The target is immunity protein Imm1 from Bacillota.

Target sequence: MLMHVVSNQGEFDCRSKDEIETIIRQSTQIPYDDIWLSGEYEYPCLTITLNGADACLHYFLNGDGDFWQSVGTCERVVSFVSGNGAPDFTPENAVITLDQAIQCMRLFFDTLQRPDCIAWRSM

Starting nanobody, numbered sequentially along the chain: EVQLVESGGGLVQPGRSLTLSCAASGFLIILWLQGWYRQAPGKQRELVAAIRYNQLTYADSVKGRFTISRDNAKNSIYLQMNSLRPEDTALYYCAAYDLRPITWYWGQGTQVTVSS

Computed backbone of the complex, before any changes:
């Protein structure tokens, strides 16, 4: 599988899950990132928004408004930088761990389906 | 091609209300951050209100008076402006922010004038 990865670190064409995991882990060391993953076509698309090791994920089935947001615990409120003059993003009950985000990436790489390793909320 | 078309501006007396509308085309607005910005003469453009996914953001100066909303069927966003004040006088812009590539799209602006 060739997967297109767009990150604040750059644009990459990755042939392995390990390459993508390296990118995600490196992005925990920069102020913020919003990583976009897709196969041959723009959709389906998995996005991973990061603030350090905290993540908020979205899965877009298509460009027609069929998408889902990760469901996290209620114990933390995390603000994600949008950059470039856009307001910061502070989702409710949507923050998951880095390890969960990486597991979702690995399932998405294999299947292009919405990963079933976390709970999702339809948006 | 992304297009944003604003309407609803005008001249009103203090304390009155206006509703601004923005019709979007070339993208589905529910997926992108969209908002309203304003610029008074001689001032910097400032955020008024924004919506991204299910999160709403307001400038402190408009909280409790202005409400942003979205109609997905019409691919449109709105700004309900209540209890207008002379300091709300500005050119109001509909804006969309695309993360890939990082780009702002702007409408032409609609003038709101609140006479003092």
């Amino acid at each position: 599988m060739l997967m297109h990865v767009v990150s604040n670190q750059g644009e990459f064409d990755c042939r392995s899950k390990d390459e993508i995991e390296t990118i995600i882990r490196q992005s925990t060391q920069i102020p913020y990132d919003d990583i976009w993953l897709s196969g041959e076509y723009e959709y389906p698309c998995l996005t991973i928004t990061l603030n350090g090791a905290d993540a908020c994920l979205h899965y877009f089935l298509n460009g027609d408004g069929d998408f889902w947001q990760s469901v996290g615990t209620c114990e933390r409120v995390v603000s994600f930088v949008s950059g470039n003059g856009a307001p910061d993003f502070t989702p409710e009950n949507a923050v998951i761990t880095l390890d969960q985000a990486i597991q979702c990436m690995r399932l998405f790489f294999d299947t292009l389906q919405r990963p079933d390793c976390i709970a999702w909320r339809s948006m | 091609e992304v297009q944003l078309v604003e309407s609803g501006g005008g001249l009103v007396q203090p304390g009155r209300s206006l509703t601004l509308s923005c019709a979007a085309s070339g993208f589905l607005i529910i997926l992108w951050l969209q908002g309203w910005y304003r610029q008074a003469p001689g001032k910097q453009r400032e955020l008024v209100a924004a919506i991204r996914y299910n999160q709403l953001t307001y400038a402190d100066s408009v909280k409790g008076r202005f409400t942003i909303s979205r109609d997905n069927a019409k691919n449109s966003i709105y700004l309900q402006m209540n209890s207008l004040r002379p300091e709300d006088t500005a050119l109001y812009y509909c804006a969309a922010y695309d993360l890939r590539p990082i780009t702002w799209y702007w409408g032409q602006g609609t003038q709101v004038t609140v006479s003092s």

All structures and binding effects here are computed rather than measured, so they may be mistaken.

## Round 1: R52S

Problem: In the binder's CDR2, R52 forms a salt bridge with target D34, hydrogen bonds to S82 and rests against F89. Judge the R52S variant: does predicted binding drop?

Solution: Yes, it drops steeply, and no reliable bound structure emerges. Serine is uncharged and probably too short to reach those partners. The starting design remains the reference, the best design so far.

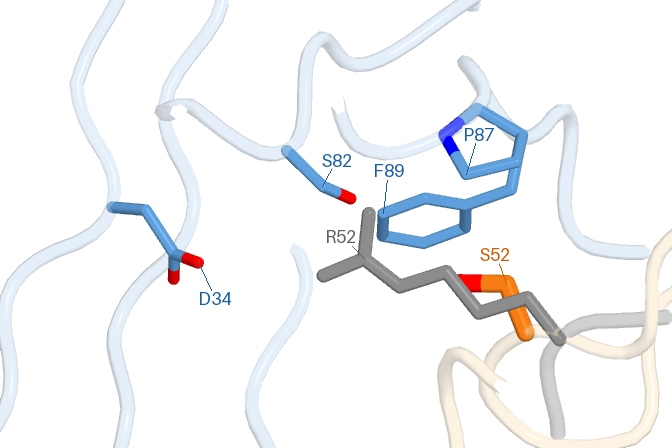
R52S beside target D34, S82, P87 and F89, with the old side chain gray, the new one orange and target residues blue. Each close-up shows one of several predicted models, with close polar atoms joined by dashes; the text follows the consensus of the predictions, so the two can differ.

## Round 2: P101R

Problem: Binder P101, in CDR3, has no stable contact with the target. Could P101R weaken the interaction?

Solution: Unlikely; it is predicted to strengthen it. R101 finds no lasting partner either, but binder L31 now touches target Y43, and binder R52 and Y97 gain hydrogen bonds to target Y32 and N84, respectively. Removing the rigid proline may let the loop settle differently. This variant becomes the reference.

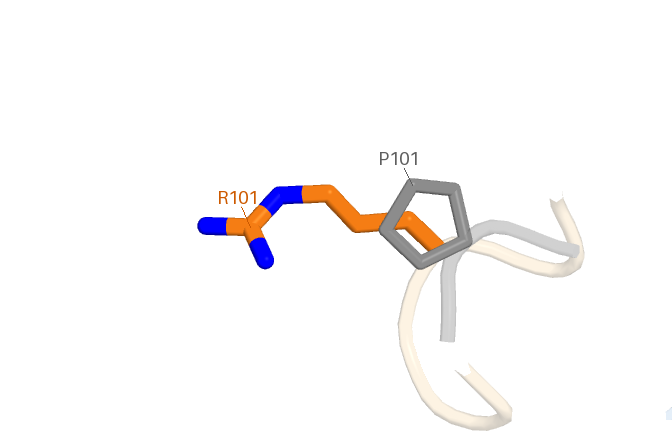
P101R, with no target residue near enough to draw.

## Round 3: L33Y

Problem: Binder L33, in CDR1, lies against A86 and P87 in a target loop. Does L33Y show enhanced affinity over the reference?

Solution: No, the predicted affinity is comparable. Tyrosine touches the same two residues, suggesting that its ring replaces leucine's nonpolar surface while its hydroxyl adds little. The reference keeps L33.

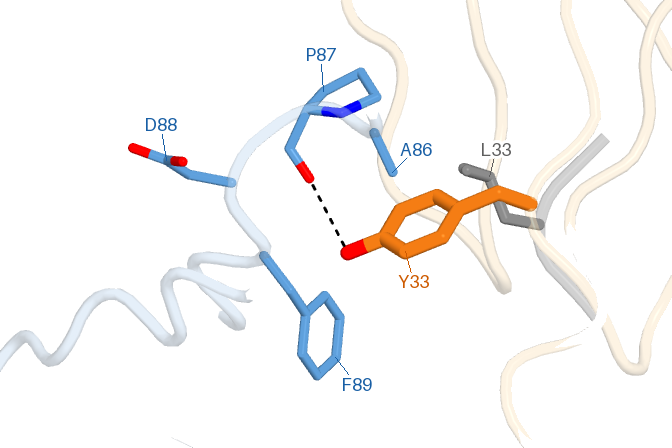
L33Y beside target A86, P87, D88 and F89.

## Round 4: L33M

Problem: L33M puts a flexible, unbranched side chain in place of the same binder leucine, next to target A86 and P87. Judge this variant: does binding drop?

Solution: No, predicted binding holds steady. Methionine keeps both contacts, although binder L31 loses target Y43 and binder R52 loses its bond to target Y32. This spot seems to accept several hydrophobic shapes. The mutation is not kept.

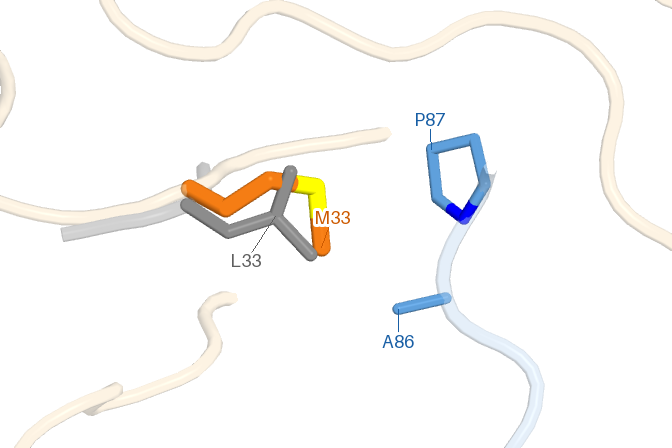
L33M beside target A86 and P87.

## Round 5: Y53Q

Problem: Binder Y53, in CDR2, nestles among target H58, F60 and F67 on the strands and F89 on a loop. Could Y53Q weaken the interaction?

Solution: Yes, a severe weakening is predicted, and the binder can no longer be placed with confidence. Polar, flexible glutamine is probably a poor substitute for a broad ring in this aromatic cluster. Y53 stays.

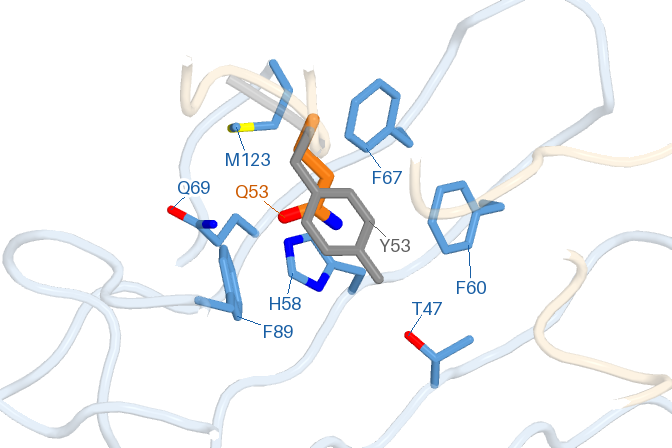
Y53Q laid onto the reference pose, near target H58, F60, F67 and F89.

## Round 6: L31F

Problem: Binder L31, in CDR1, touches target Y43 and F60. Does L31F show enhanced affinity over the reference?

Solution: No, computed affinity is about the same. F31 makes no persistent target contact, and binder R100 stops packing against target E42. Since these losses cost so little, position 31 may be peripheral. The reference is unchanged.

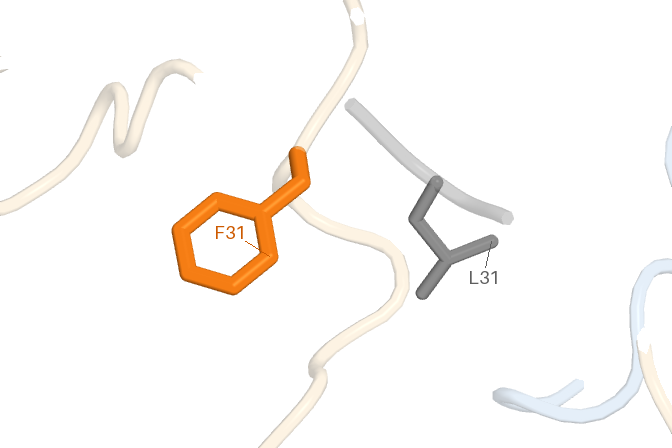
L31F, with the old binder laid onto the new pose and no target residue near enough to draw.

## Round 7: Q55L

Problem: Binder Q55, in CDR2, hydrogen bonds to the backbone of target D88 and T90 and leans on F89. Judge the Q55L variant: does binding drop?

Solution: Yes, predicted binding drops sharply, leaving no trustworthy model of the complex. Leucine is similar in size, but its side chain cannot hydrogen bond, which likely leaves the target's backbone groups without a partner. Q55 is retained.

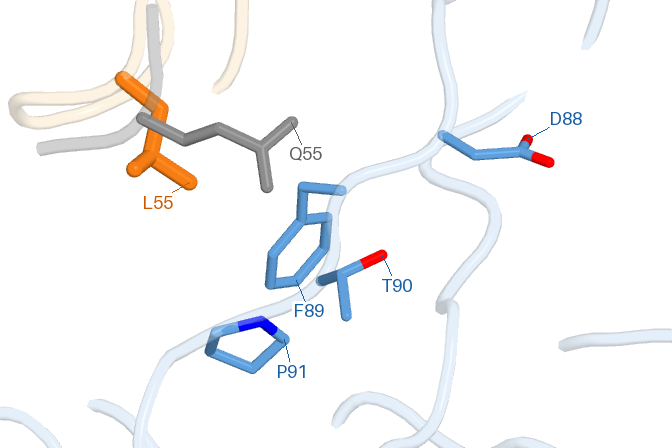
Q55L beside target D88, F89, T90 and P91.

## Round 8: W104S

Problem: Binder W104, in CDR3, hydrogen bonds to the backbone of target N84 and covers A86. Could W104S weaken the interaction?

Solution: Yes, it is expected to weaken it greatly, and the bound arrangement becomes uncertain. Tryptophan offers a hydrogen bond donor on a wide nonpolar ring, and serine probably lacks both the reach and the surface. W104 stays.

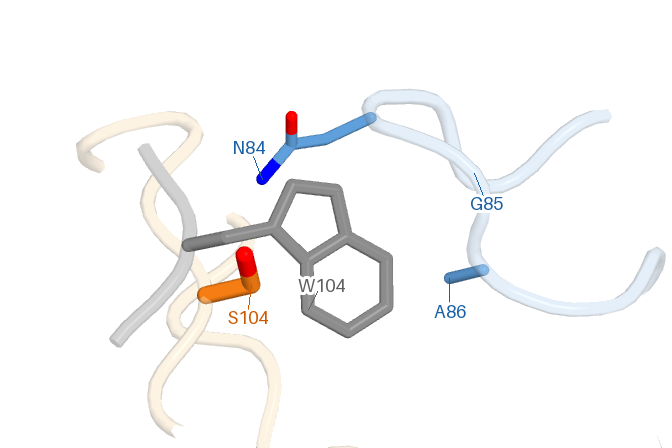
W104S beside target N84, G85 and A86.

## Round 9: N54W

Problem: Binder N54, in CDR2, touches M123, the target's last residue. Does N54W show enhanced affinity over the reference?

Solution: No, predicted affinity is greatly diminished, with no dependable pose to inspect. Tryptophan can pair well with methionine, but here its bulk may crowd the site and displace the neighbouring binder residues Y53 and Q55. The mutation is dropped.

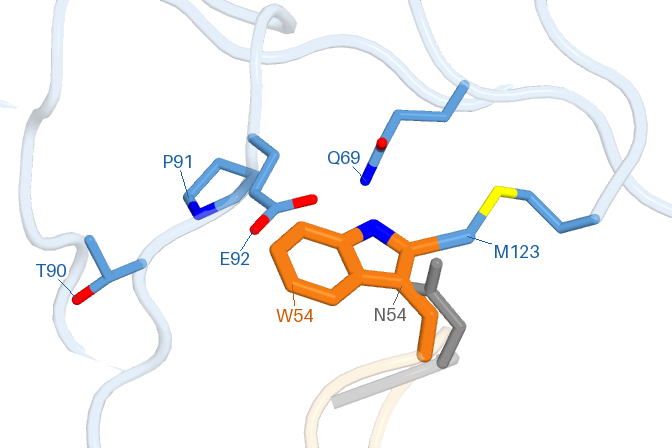
N54W beside target Q69, T90, P91, E92 and M123.

## Round 10: Q55K

Problem: Q55K puts a positive charge where the binder's glutamine touches target F89 and bonds to the backbone of D88 and T90. Judge this variant: does binding drop?

Solution: Yes, modelled binding falls heavily, and no convincing complex forms. Lysine can donate hydrogen bonds but, unlike an amide, cannot accept them, and its charge may be costly to bury. The reference stands.

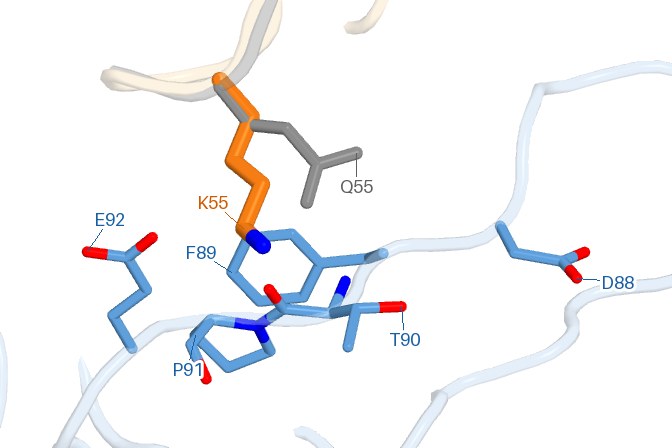
Q55K laid onto the reference pose, near target D88, F89, T90, P91 and E92.

## Round 11: Y97I

Problem: Binder Y97, in CDR3, both lies against target N84 and hydrogen bonds to it. Could Y97I weaken the interaction?

Solution: Yes, the predicted loss is large, and the binder's placement is unresolved. Isoleucine is shorter and has no polar side-chain group, so it probably cannot engage the target loop as tyrosine does. Y97 remains.

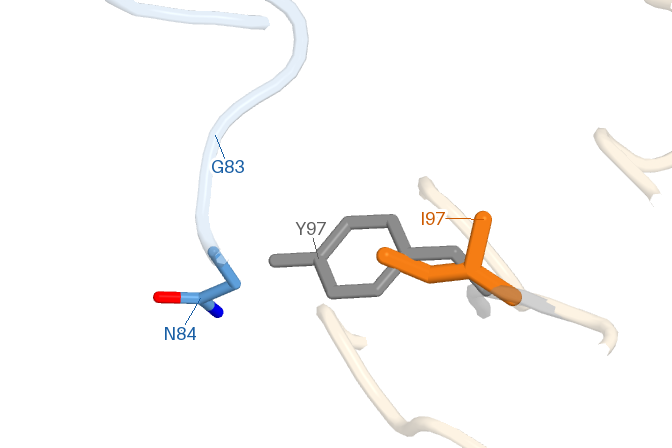
Y97I beside target G83 and N84.

## Round 12: W104M

Problem: W104M replaces the binder ring that covers target A86 and bonds to the N84 backbone. Does this variant show enhanced affinity over the reference?

Solution: No, computed affinity is diminished. M104 touches target N84 but keeps neither original contact. Binder R52 and Y97 also trade their hydrogen bonds to target Y32 and N84 for bonds to target S82. The penalty is milder than with serine, suggesting that nonpolar bulk does part of tryptophan's job. The reference keeps W104.

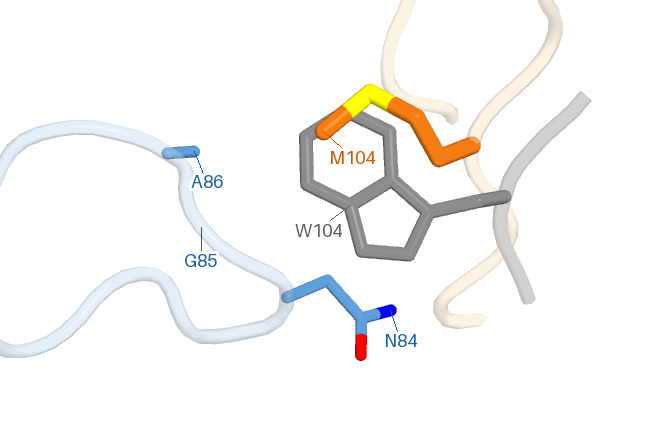
W104M beside target N84, G85 and A86.

## Round 13: L33K

Problem: Binder L33 rests on target A86 and P87, and L33K gives it a longer side chain ending in an amine. Judge this variant: does binding drop?

Solution: Yes, predicted binding plunges, with no credible bound structure. Tyrosine and methionine both fit here, so size is an unlikely cause. More plausibly, a charge is poorly accommodated against nonpolar alanine and proline. L33 stays.

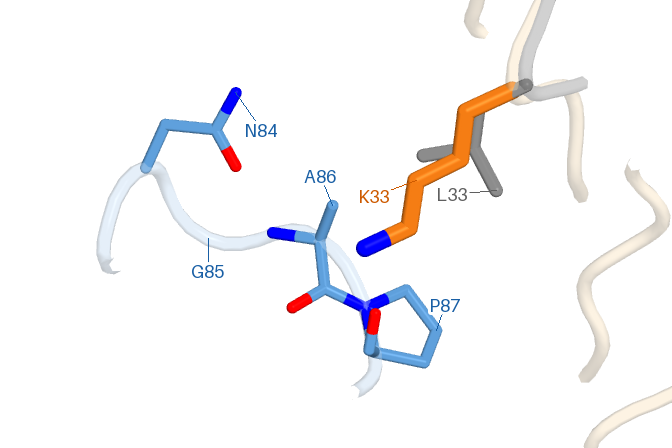
L33K laid onto the reference pose, near target N84, G85, A86 and P87.

## Round 14: N54D

Problem: Binder N54 contacts target M123, and N54D adds a negative charge with little change in shape. Could it weaken the interaction?

Solution: Unlikely; the prediction is a stronger one. D54 keeps the M123 contact and forms a salt bridge with target R121, while binder I102 gains a contact with target V6. The likely benefit is a complementary charge without extra bulk. This variant, which also carries P101R, becomes the reference.

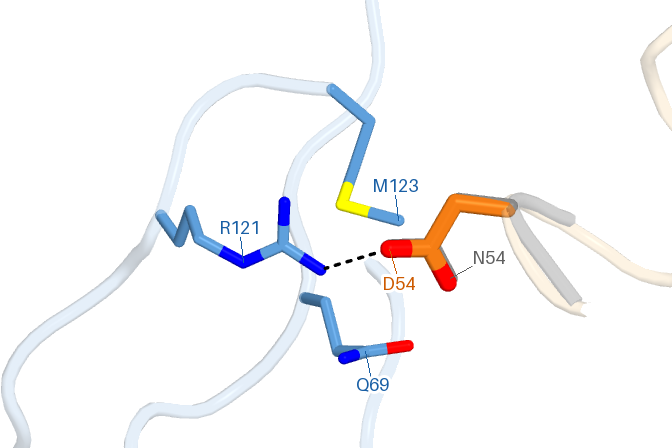
N54D beside target Q69, R121 and M123.

## Round 15: Q55V

Problem: Binder Q55 still bonds to the backbone of target D88 and T90 and touches F89. Does Q55V show enhanced affinity over the new reference?

Solution: No, expected affinity is lower. Valine keeps the F89 contact but loses both hydrogen bonds. Together with the leucine and lysine results, this points to a need for the amide, though the contacts do not explain why valine costs less. Q55 is kept.

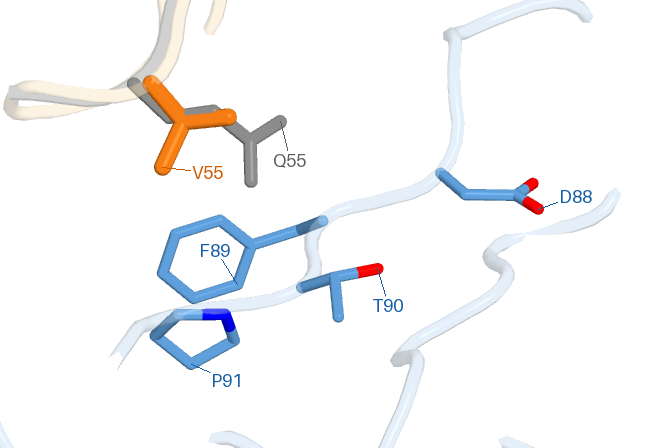
Q55V beside target D88, F89, T90 and P91.

## Round 16: I102K

Problem: Binder I102, in CDR3, makes a nonpolar contact with target V6. Judge the I102K variant: does binding drop?

Solution: No, predicted binding climbs. K102 gives up V6 and hydrogen bonds through its own backbone to target N84. Binder R52 gains a bond to target S82, and binder Q55 and Y97 gain contacts with target T90 and A86, respectively. Meanwhile binder L28, L33 and A50 lose contacts with target G63, A86 and P87, respectively. The lysine forms no salt bridge, so the gain may reflect a resettling of the loops. The mutation is carried forward.

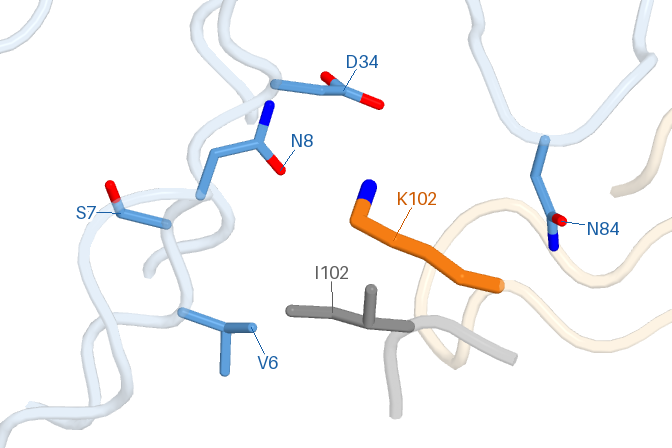
I102K beside target V6, S7, N8, D34 and N84.

## What the predictions favor

The best design combines P101R, N54D and I102K. It is predicted to bind far better than the start, and its interface is modelled with confidence.

Final sequence: EVQLVESGGGLVQPGRSLTLSCAASGFLIILWLQGWYRQAPGKQRELVAAIRYDQLTYADSVKGRFTISRDNAKNSIYLQMNSLRPEDTALYYCAAYDLRRKTWYWGQGTQVTVSS

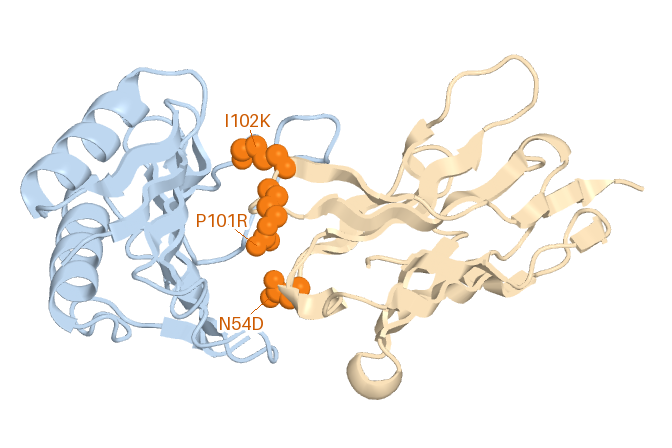
The final complex, with the target pale blue, the binder pale orange and the side chains of binder D54, R101 and K102 as orange spheres.

The predictions favor a binder that holds the target's S82 to T90 loop and the aromatic cluster beside it. In the binder's CDR2, that means a long arginine at 52 to reach target S82 and F89, and tyrosine at 53 among target H58, F60, F67 and F89. It also means a small acidic residue at 54 to pair with target R121, and glutamine at 55 to bond to the loop's backbone.

In CDR3, the favored binder residues are the large aromatics Y97 and W104 against target N84 and A86, along with R101 and K102. In the final model, binder R100 and R101 both form salt bridges with target E42. R101 lacks that contact when first introduced, so charge pairing may be only part of its value.

Binder position 33 accepts leucine, methionine or tyrosine against target P87, and position 31 tolerates leucine or phenylalanine. The predictions argue against a positive charge at 33, a bulky ring at 54, shortening R52 to serine, giving up the amide at 55, and removing the rings at 53, 97 or 104.